Minibinder edits against ATP synthase subunit delta

The target was ATP synthase subunit delta from a Flavobacteriales bacterium, possibly a single domain of it.

Target sequence: MGKTTVSTRYAKALFQLSSSNNNSEQVLKELKIVSSTIKREDKLFKMVVNPTIKNNTKQSVFTGLFSREVGSVTMKFLNLVIAKGRASCLLDIIEKYEDIYNIDKNISVVEVVSAEPIPAEIKETIKEKARVNGGEILLKEKIDKKLIGGIVIKRGDLQYDASIRKKINSAKRAFKL

Starting binder: MDEEDRERFERAARRYAKAMKENDGEPDPETQEAFKEAVEAYRKKGPISAVLDVIELLQELLD

The predicted pose of the binder on its target:
């Protein structure tokens, strides 16, 4: 039903536990190993979302695959999510955990998508314009050569691009006429 | 990944599948633990895709 709501509840519970143990950063690193592996291995993704595969089989496979990559807190959490029948939410849960972690550490994630690599001076300008109240900016650069021009800047759910937004707004005003 | 390692893992997977069928999807704890250990051992010696190929076989045996 509310997959985002369920995923947020699992992520908040894990973050509360990992924070009280002072290992929230380590848990994040471990969760990213798991999520990147699922995204890279199509057969693993298919197994995770397949409802006909028994939970104890999914748990056995995950334990065998990840027990040497993640700590006991992370491993127990993965097995709990699977036991509750929420394996298909794992990627979303990990994404929500990272969101909660970043908010807690006052880290703002800004994604910049451009057709060509952005010069360091422009990256610093973007960080300065995005920074609020002295928080840390994590700039994620992505190259998409299919962009017709300009730069797309994404922060949270609000997507804006100074040059493209301006061009779109100008075109909208012109068509009013 | 050599042939002997794959045969050992496949044998563990077949044993697990048999236990799953005999126990309505809840194999005895010893068989479940042996399967988890077999997955871990095979993963140590090769790529994750090789592990998943055998897991795919296991799913076919259960279907």
């Amino acid at each position: 039903m509310g997959k985002t709501t369920v995923s947020t509840r699992y992520a908040k519970a894990l973050f509360q536990l990992s924070s009280s143990n002072n290992n929230s950063e380590q848990v994040l690193k471990e969760l990213k190993i798991v999520s990147s592996t699922i995204k890279r291995e199509d057969k693993l993704f298919k197994m995770v979302v397949n409802p006909t595969i028994k939970n104890n089989t999914k748990q056995s496979v995950f334990t065998g695959l990840f027990s040497r990559e993640v700590g006991s807190v992370t491993m127990k959490f993965l097995n709990l999510v699977i036991a509750k029948g929420r394996a298909s939410c794992l990627l979303d849960i990990i994404e929500k955990y990272e969101d909660i972690y970043n908010i807690d550490k006052n880290i703002s994630v800004v994604e910049v998508v451009s057709a060509e690599p952005i010069p360091a001076e422009i990256k610093e300008t973007i960080k300065e314009k995005a920074r609020v109240n002295g928080g840390e900016i994590l700039l994620k650069e992505k190259i998409d050569k299919k962009l017709i021009g300009g730069i797309v800047i994404k922060r949270g759910d609000l997507q804006y691009d100074a040059s493209i937004r301006k061009k779109i707004n100008s075109a909208k005003r012109a068509f009013k006429l | 990944m050599d042939e002997e390692d794959r045969e050992r893992f496949e044998r563990a997977a077949r044993r697990y599948a048999k236990a799953m069928k005999e126990n309505d999807g809840e194999p005895d704890p010893e068989t479940q633990e042996a399967f988890k250990e077999a997955v871990e051992a095979y993963r140590k010696k090769g790529p994750i895709s090789a592990v998943l190929d055998v897991i795919e076989l296991l799913q076919e045996l259960l279907d």

All structures and effects on binding were computed by modelling the interface, and none was measured.

Mutant 1. Asp53 to Glu lengthened an acidic side chain in binder helix 3. The starting design, the first incumbent, had no reliable placement on the target, so its contacts were unknown. The mutant was predicted to be a worse binder. It also lacked a dependable pose, leaving the loss unexplained.

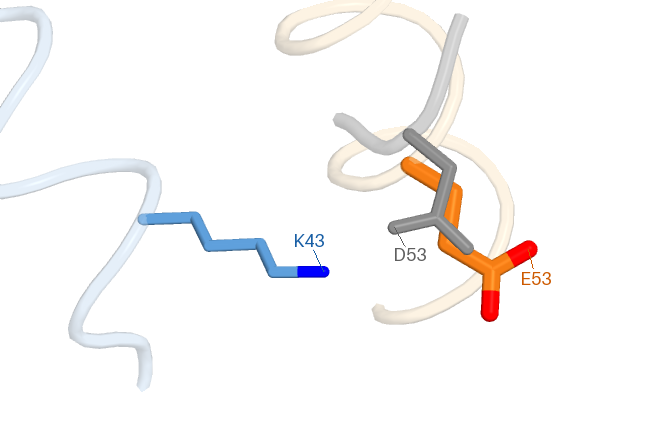
Asp53 to Glu near target Lys43, with the old side chain gray, the new one orange and target residues blue. In every panel, a dashed line is a polar contact in that particular model; only those that persist from model to model count as bonds in the text.

Mutant 2. Lys44 to Arg in helix 2 came with Ile48 to Val and Leu58 to Phe in helix 3, all without known contacts. The resulting binder was modelled as looser than the incumbent. Its placement stayed uncertain, and no single edit could be blamed.

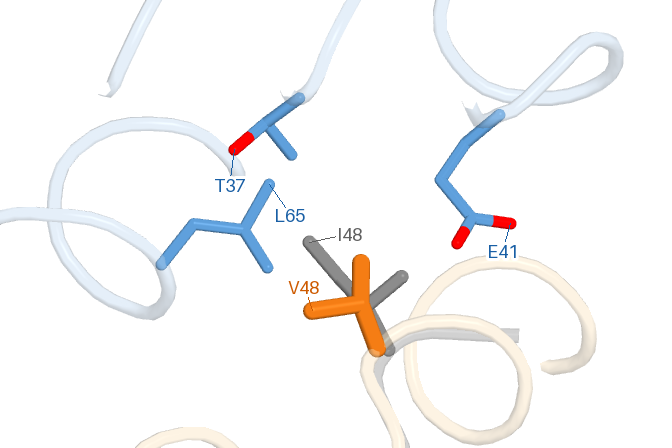
Ile48 to Val with target Thr37, Glu41 and Leu65.

Mutant 3. Gln59 to Tyr put an aromatic ring in helix 3, where the amide had no established partner. Carrying it, the binder was expected to be weaker. No trustworthy pose emerged to show why.

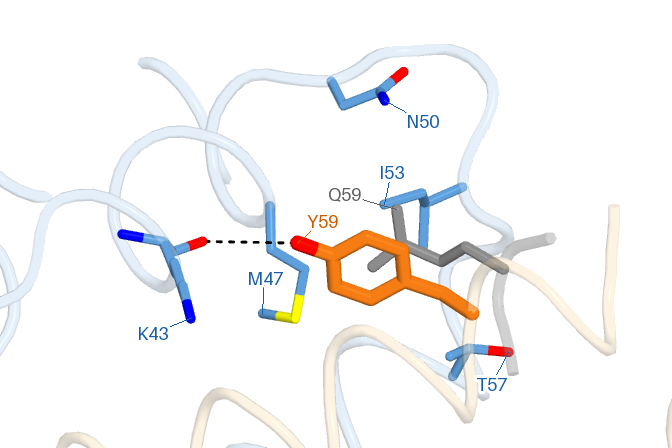
Gln59 to Tyr with target Lys43, Met47, Asn50, Ile53 and Thr57.

Mutant 4. Leu52 to Tyr enlarged another helix 3 residue of unknown contacts. Introducing it lowered the predicted affinity. The docking remained unresolved, though the ring may have been too bulky.

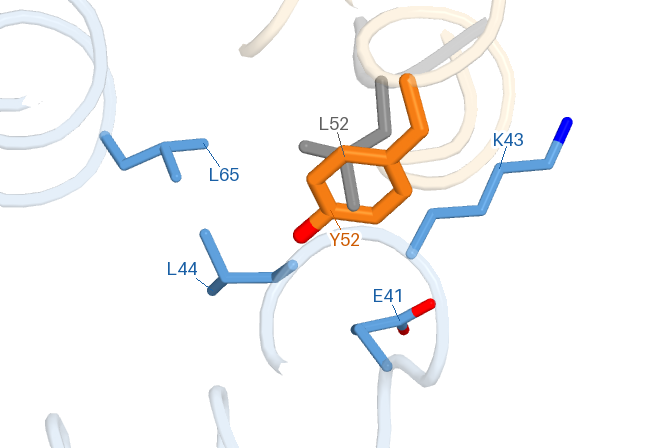
Leu52 to Tyr with target Glu41, Lys43, Leu44 and Leu65.

Mutant 5. Leu52 to Ala cut the same side chain to a methyl group. Modelled binding worsened, again without a settled pose. Losses in both directions suggested that the position needed a medium-sized hydrophobic residue.

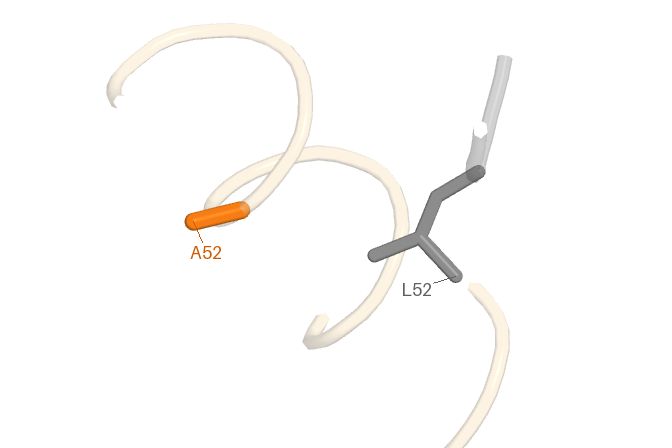
Leu52 to Ala, with the old binder laid onto the new pose and no target residue close enough to draw.

Mutant 6. Glu40 to Ser removed a charge from helix 2, at a site with no assignable contacts. Computed affinity was roughly preserved, and the pose was still uncertain. The starting design remained the incumbent.

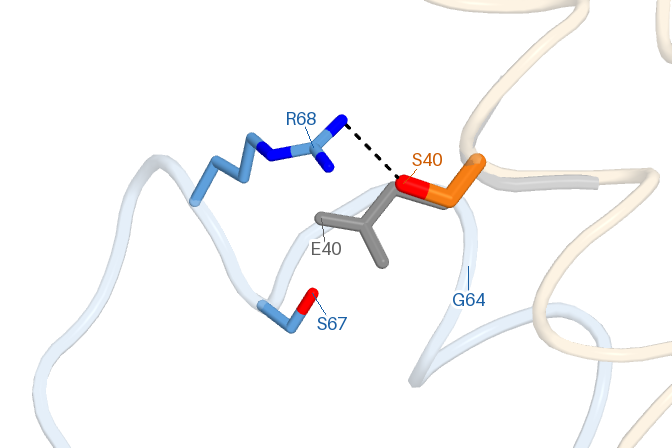
Glu40 to Ser with target Gly64, Ser67 and Arg68.

Mutant 7. Lys44 to Ser replaced a long, positive helix 2 side chain whose partners were unknown. The mutant was predicted to be a better binder and became the incumbent. It docked convincingly, with Ser44 just grazing target Arg68. The gain plausibly came from removing a positive charge near that arginine, a charge that Arg44 in mutant 2 had retained.

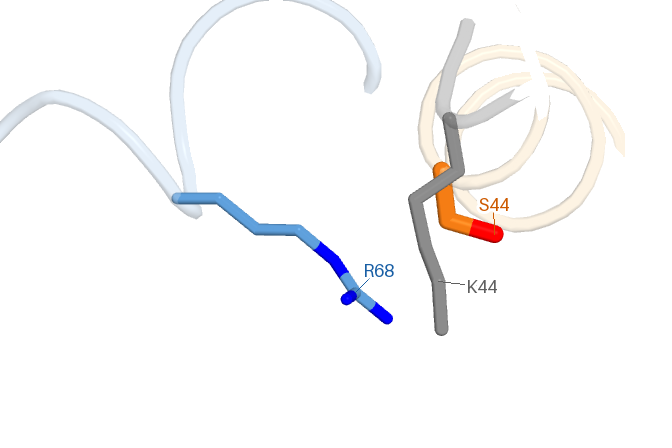
Lys44 to Ser beside target Arg68.

Mutant 8. Val39 to Leu added a carbon to a helix 2 residue that rested against target Gly64. The resulting binder was modelled as far looser than the incumbent, and the reliable pose disappeared. Glycine lets a neighbouring helix approach closely, so leucine probably overfilled a tight space.

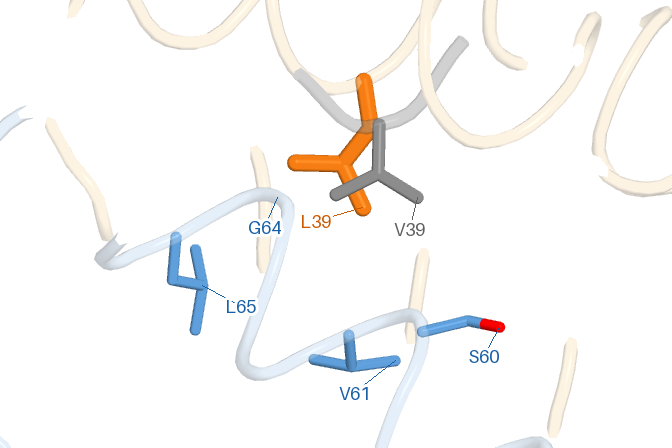
Val39 to Leu with target Ser60, Val61, Gly64 and Leu65.

Mutant 9. The edits were Lys36 to Ile, Glu40 to Gln and Asp53 to Glu. Binder Lys36 had leaned on target Ser60 and Thr63, Glu40 had covered target Gly64 and hydrogen-bonded to Ser67, and Asp53 had formed a salt bridge with target Lys43. Carrying all three edits, the binder was expected to be stronger, and it became the incumbent. Ile36 and Gln40 kept the earlier contacts, and Gln40 added packing against target Arg68, while Glu53 only brushed target Lys43. Elsewhere, binder Tyr16 traded a hydrogen bond to target Thr57 for bonds to Ser60 and the Asn56 backbone. Binder Pro27 settled against target Asn56 as binder Gly25 lost its bond there. Better helix-to-helix packing may have outweighed the lost salt bridge, but no edit could be credited alone.

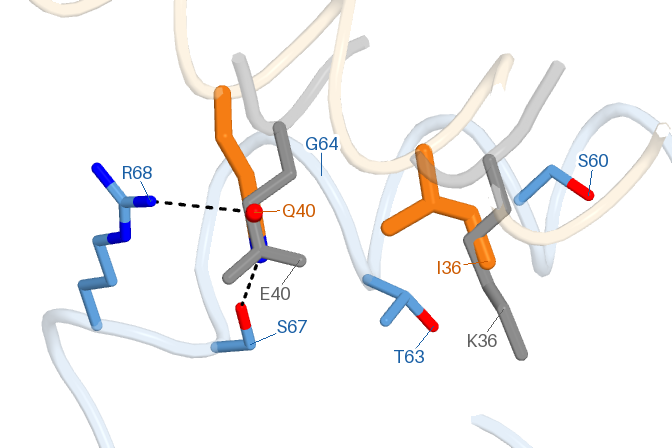
Glu40 to Gln and Lys36 to Ile with target Ser60, Thr63, Gly64, Ser67 and Arg68.

Mutant 10. Tyr16 to Arg, Gln32 to Glu and Leu52 to Glu placed a charge in each binder helix. Tyr16 had hydrogen-bonded to target Asn56, Thr57 and Ser60, Gln32 had bonded to target Ser60, and Leu52 had nestled against target Lys43 and Leu44. Introducing these edits sharply lowered the predicted affinity. The binder no longer docked reliably, perhaps because burying charges is costly, although the individual effects were inseparable.

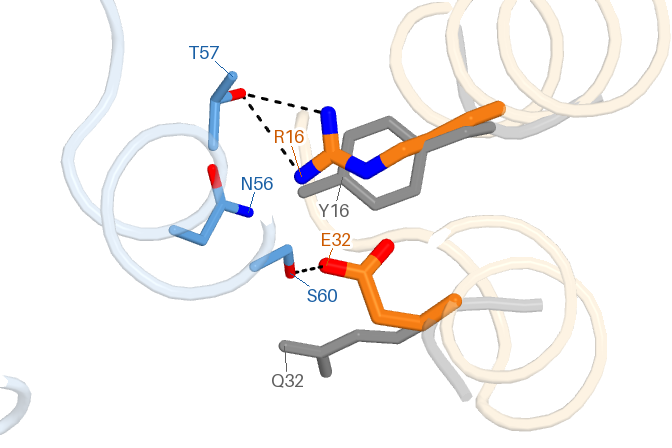
Tyr16 to Arg and Gln32 to Glu with target Asn56, Thr57 and Ser60.

Mutant 11. Met20 to Tyr changed a helix 1 residue that lay against target Lys54 and Asn56. Modelled binding improved, making this the incumbent. Tyr20 packed against target Lys54 alone. Binder Tyr16 gave up its bonds to target Asn56 and the Thr57 backbone for one to the Thr57 side chain. Binder Gly25 regained its backbone bond to target Asn56, and binder Gln59 met target Met47. The flat ring probably suited the lysine's hydrocarbon stem and helped reseat the binder.

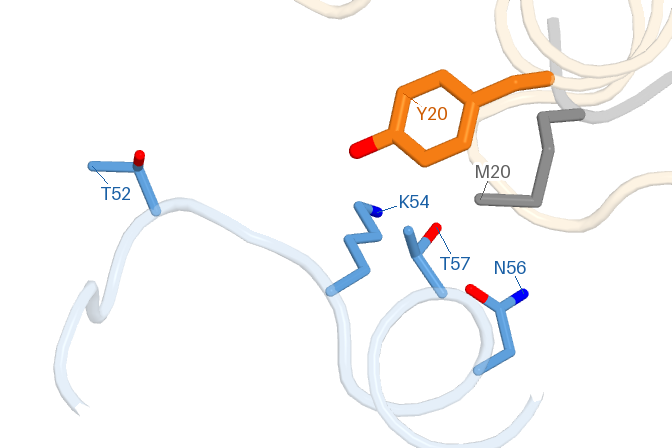
Met20 to Tyr with target Thr52, Lys54, Asn56 and Thr57.

Mutant 12. Ile55 to Val shortened a helix 3 residue that sat against target Val61. Computed affinity slipped. Val55 still reached the same partner, so the smaller side chain presumably filled that hydrophobic contact less completely.

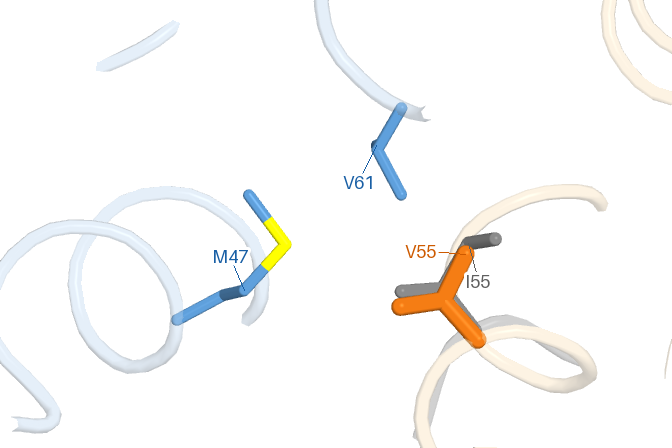
Ile55 to Val with target Met47 and Val61.

Mutant 13. The edits were Asp24 to Gly, Gln32 to Asn and Leu62 to Gln. The backbone of binder Asp24, in a loop, had hydrogen-bonded to target Lys54, Gln32 had bonded to target Ser60, and Leu62 had skimmed target Thr57. The mutant was predicted to be a much worse binder than the incumbent. Asn32 kept its bond, but Gly24 only grazed target Lys54, and Gln62 lightly met target Thr52 and Ile53. Binder Glu56 and Gln59 lost their packing against target Lys43 and Met47, respectively. A more flexible loop or a displaced helix 3 could have been responsible.

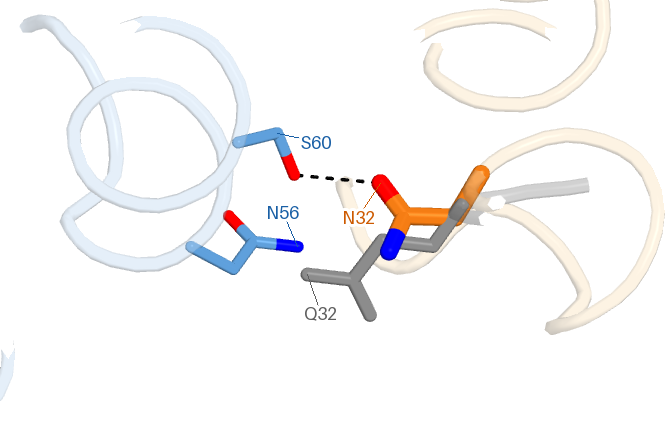
Gln32 to Asn with target Asn56 and Ser60.

Mutant 14. The edits were Ile36 to Val, Gln40 to Asn and Leu62 to Ile. Ile36 had contacted target Ser60 and Thr63, Gln40 had engaged target Gly64, Ser67 and Arg68, and Leu62 had skimmed target Thr57. The resulting binder was modelled as about as tight as the incumbent, which stayed. Val36 and Asn40 kept those partners, Asn40 added hydrogen bonds to target Arg68 and the Gly64 backbone, and Ile62 made no lasting target contact. Each edit conserved the side chain's chemistry, which probably explained the tolerance.

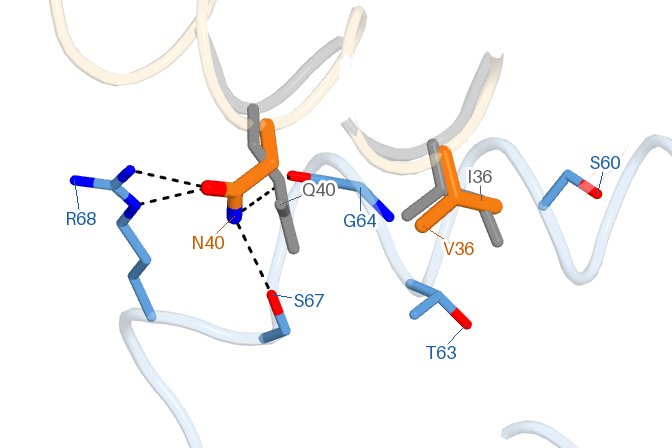
Gln40 to Asn and Ile36 to Val with target Ser60, Thr63, Gly64, Ser67 and Arg68.

Mutant 15. Leu62 to Gln was made alone, at the helix 3 site bordering target Thr57. Carrying it, the binder was expected to be far weaker. Gln62 made the same faint contact, so the interface did not explain the drop. Since isoleucine had been tolerated here, a hydrophobic residue may have been needed to support the binder's own fold. This edit could also have accounted for the loss in mutant 13.

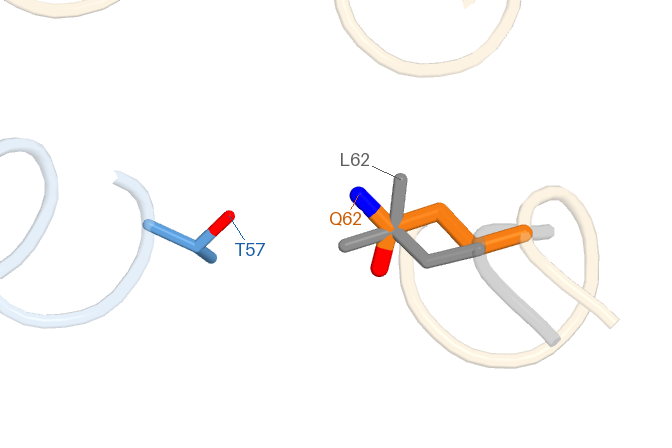
Leu62 to Gln beside target Thr57.

Mutant 16. Leu52 to Met changed the helix 3 residue lying against target Glu41, Lys43 and Leu44. Introducing it kept the predicted affinity about level, and the incumbent stayed. Met52 retained target Lys43 and Leu44 but lost Glu41, while binder Ile48 picked up target Thr37. Methionine apparently supplied the moderate hydrophobic bulk that Tyr, Ala and Glu had not.

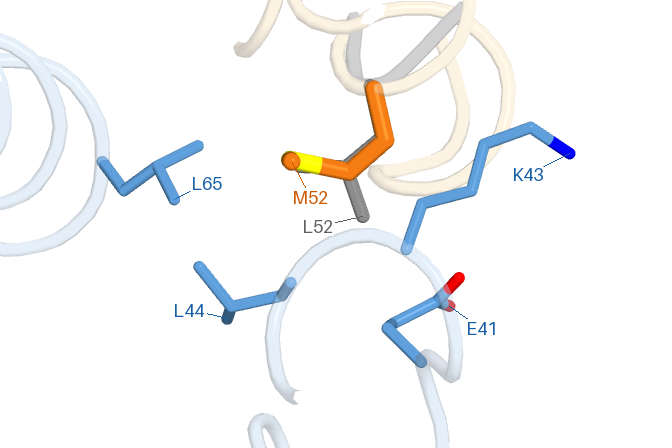
Leu52 to Met with target Glu41, Lys43, Leu44 and Leu65.

The best design was mutant 11, carrying Met20 to Tyr, Lys36 to Ile, Glu40 to Gln, Lys44 to Ser and Asp53 to Glu. It had a confidently modelled interface and was predicted to bind far better than the start.

Final binder: MDEEDRERFERAARRYAKAYKENDGEPDPETQEAFIEAVQAYRSKGPISAVLEVIELLQELLD

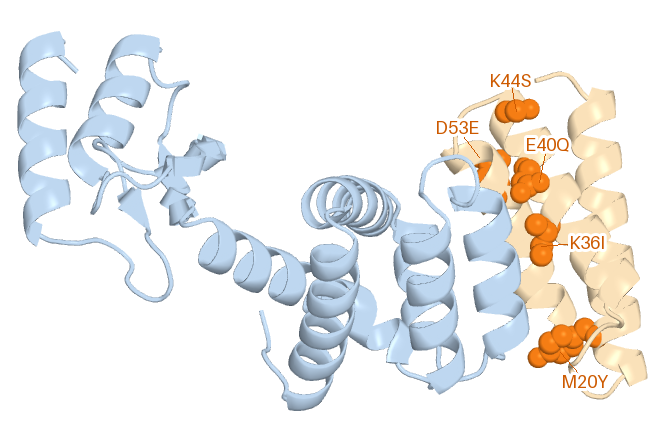
The final complex, with the target pale blue, the binder pale orange and side chains that differ from the start as orange spheres.

The predictions favored a closely fitted hydrophobic centre, with binder Phe35, Val39, Ile48, Val51 and Ile55 covering target Val61, Gly64 and Leu65. Position 39 suited compact valine, 55 preferred isoleucine to valine, and 52 accepted leucine or methionine against target Lys43 and Leu44. Isoleucine or valine served at 36, and a neutral amide at 40.

Around that centre, the models favored binder Tyr20 against target Lys54 and a small, uncharged residue at 44. Hydrogen bonds ran from binder Tyr16 and Gln32 to target Thr57 and Ser60, and from the binder's loop backbone to target Lys54 and Asn56. Binder Arg43 and Glu56 formed salt bridges with target Glu69 and Lys43, though neither binder residue was varied.

The predictions argued against extra bulk facing target Gly64, positive charge at binder position 44, a very small or aromatic residue at 52, and charging 16, 32 and 52 together. They also favored keeping position 62 hydrophobic, even though it hardly met the target.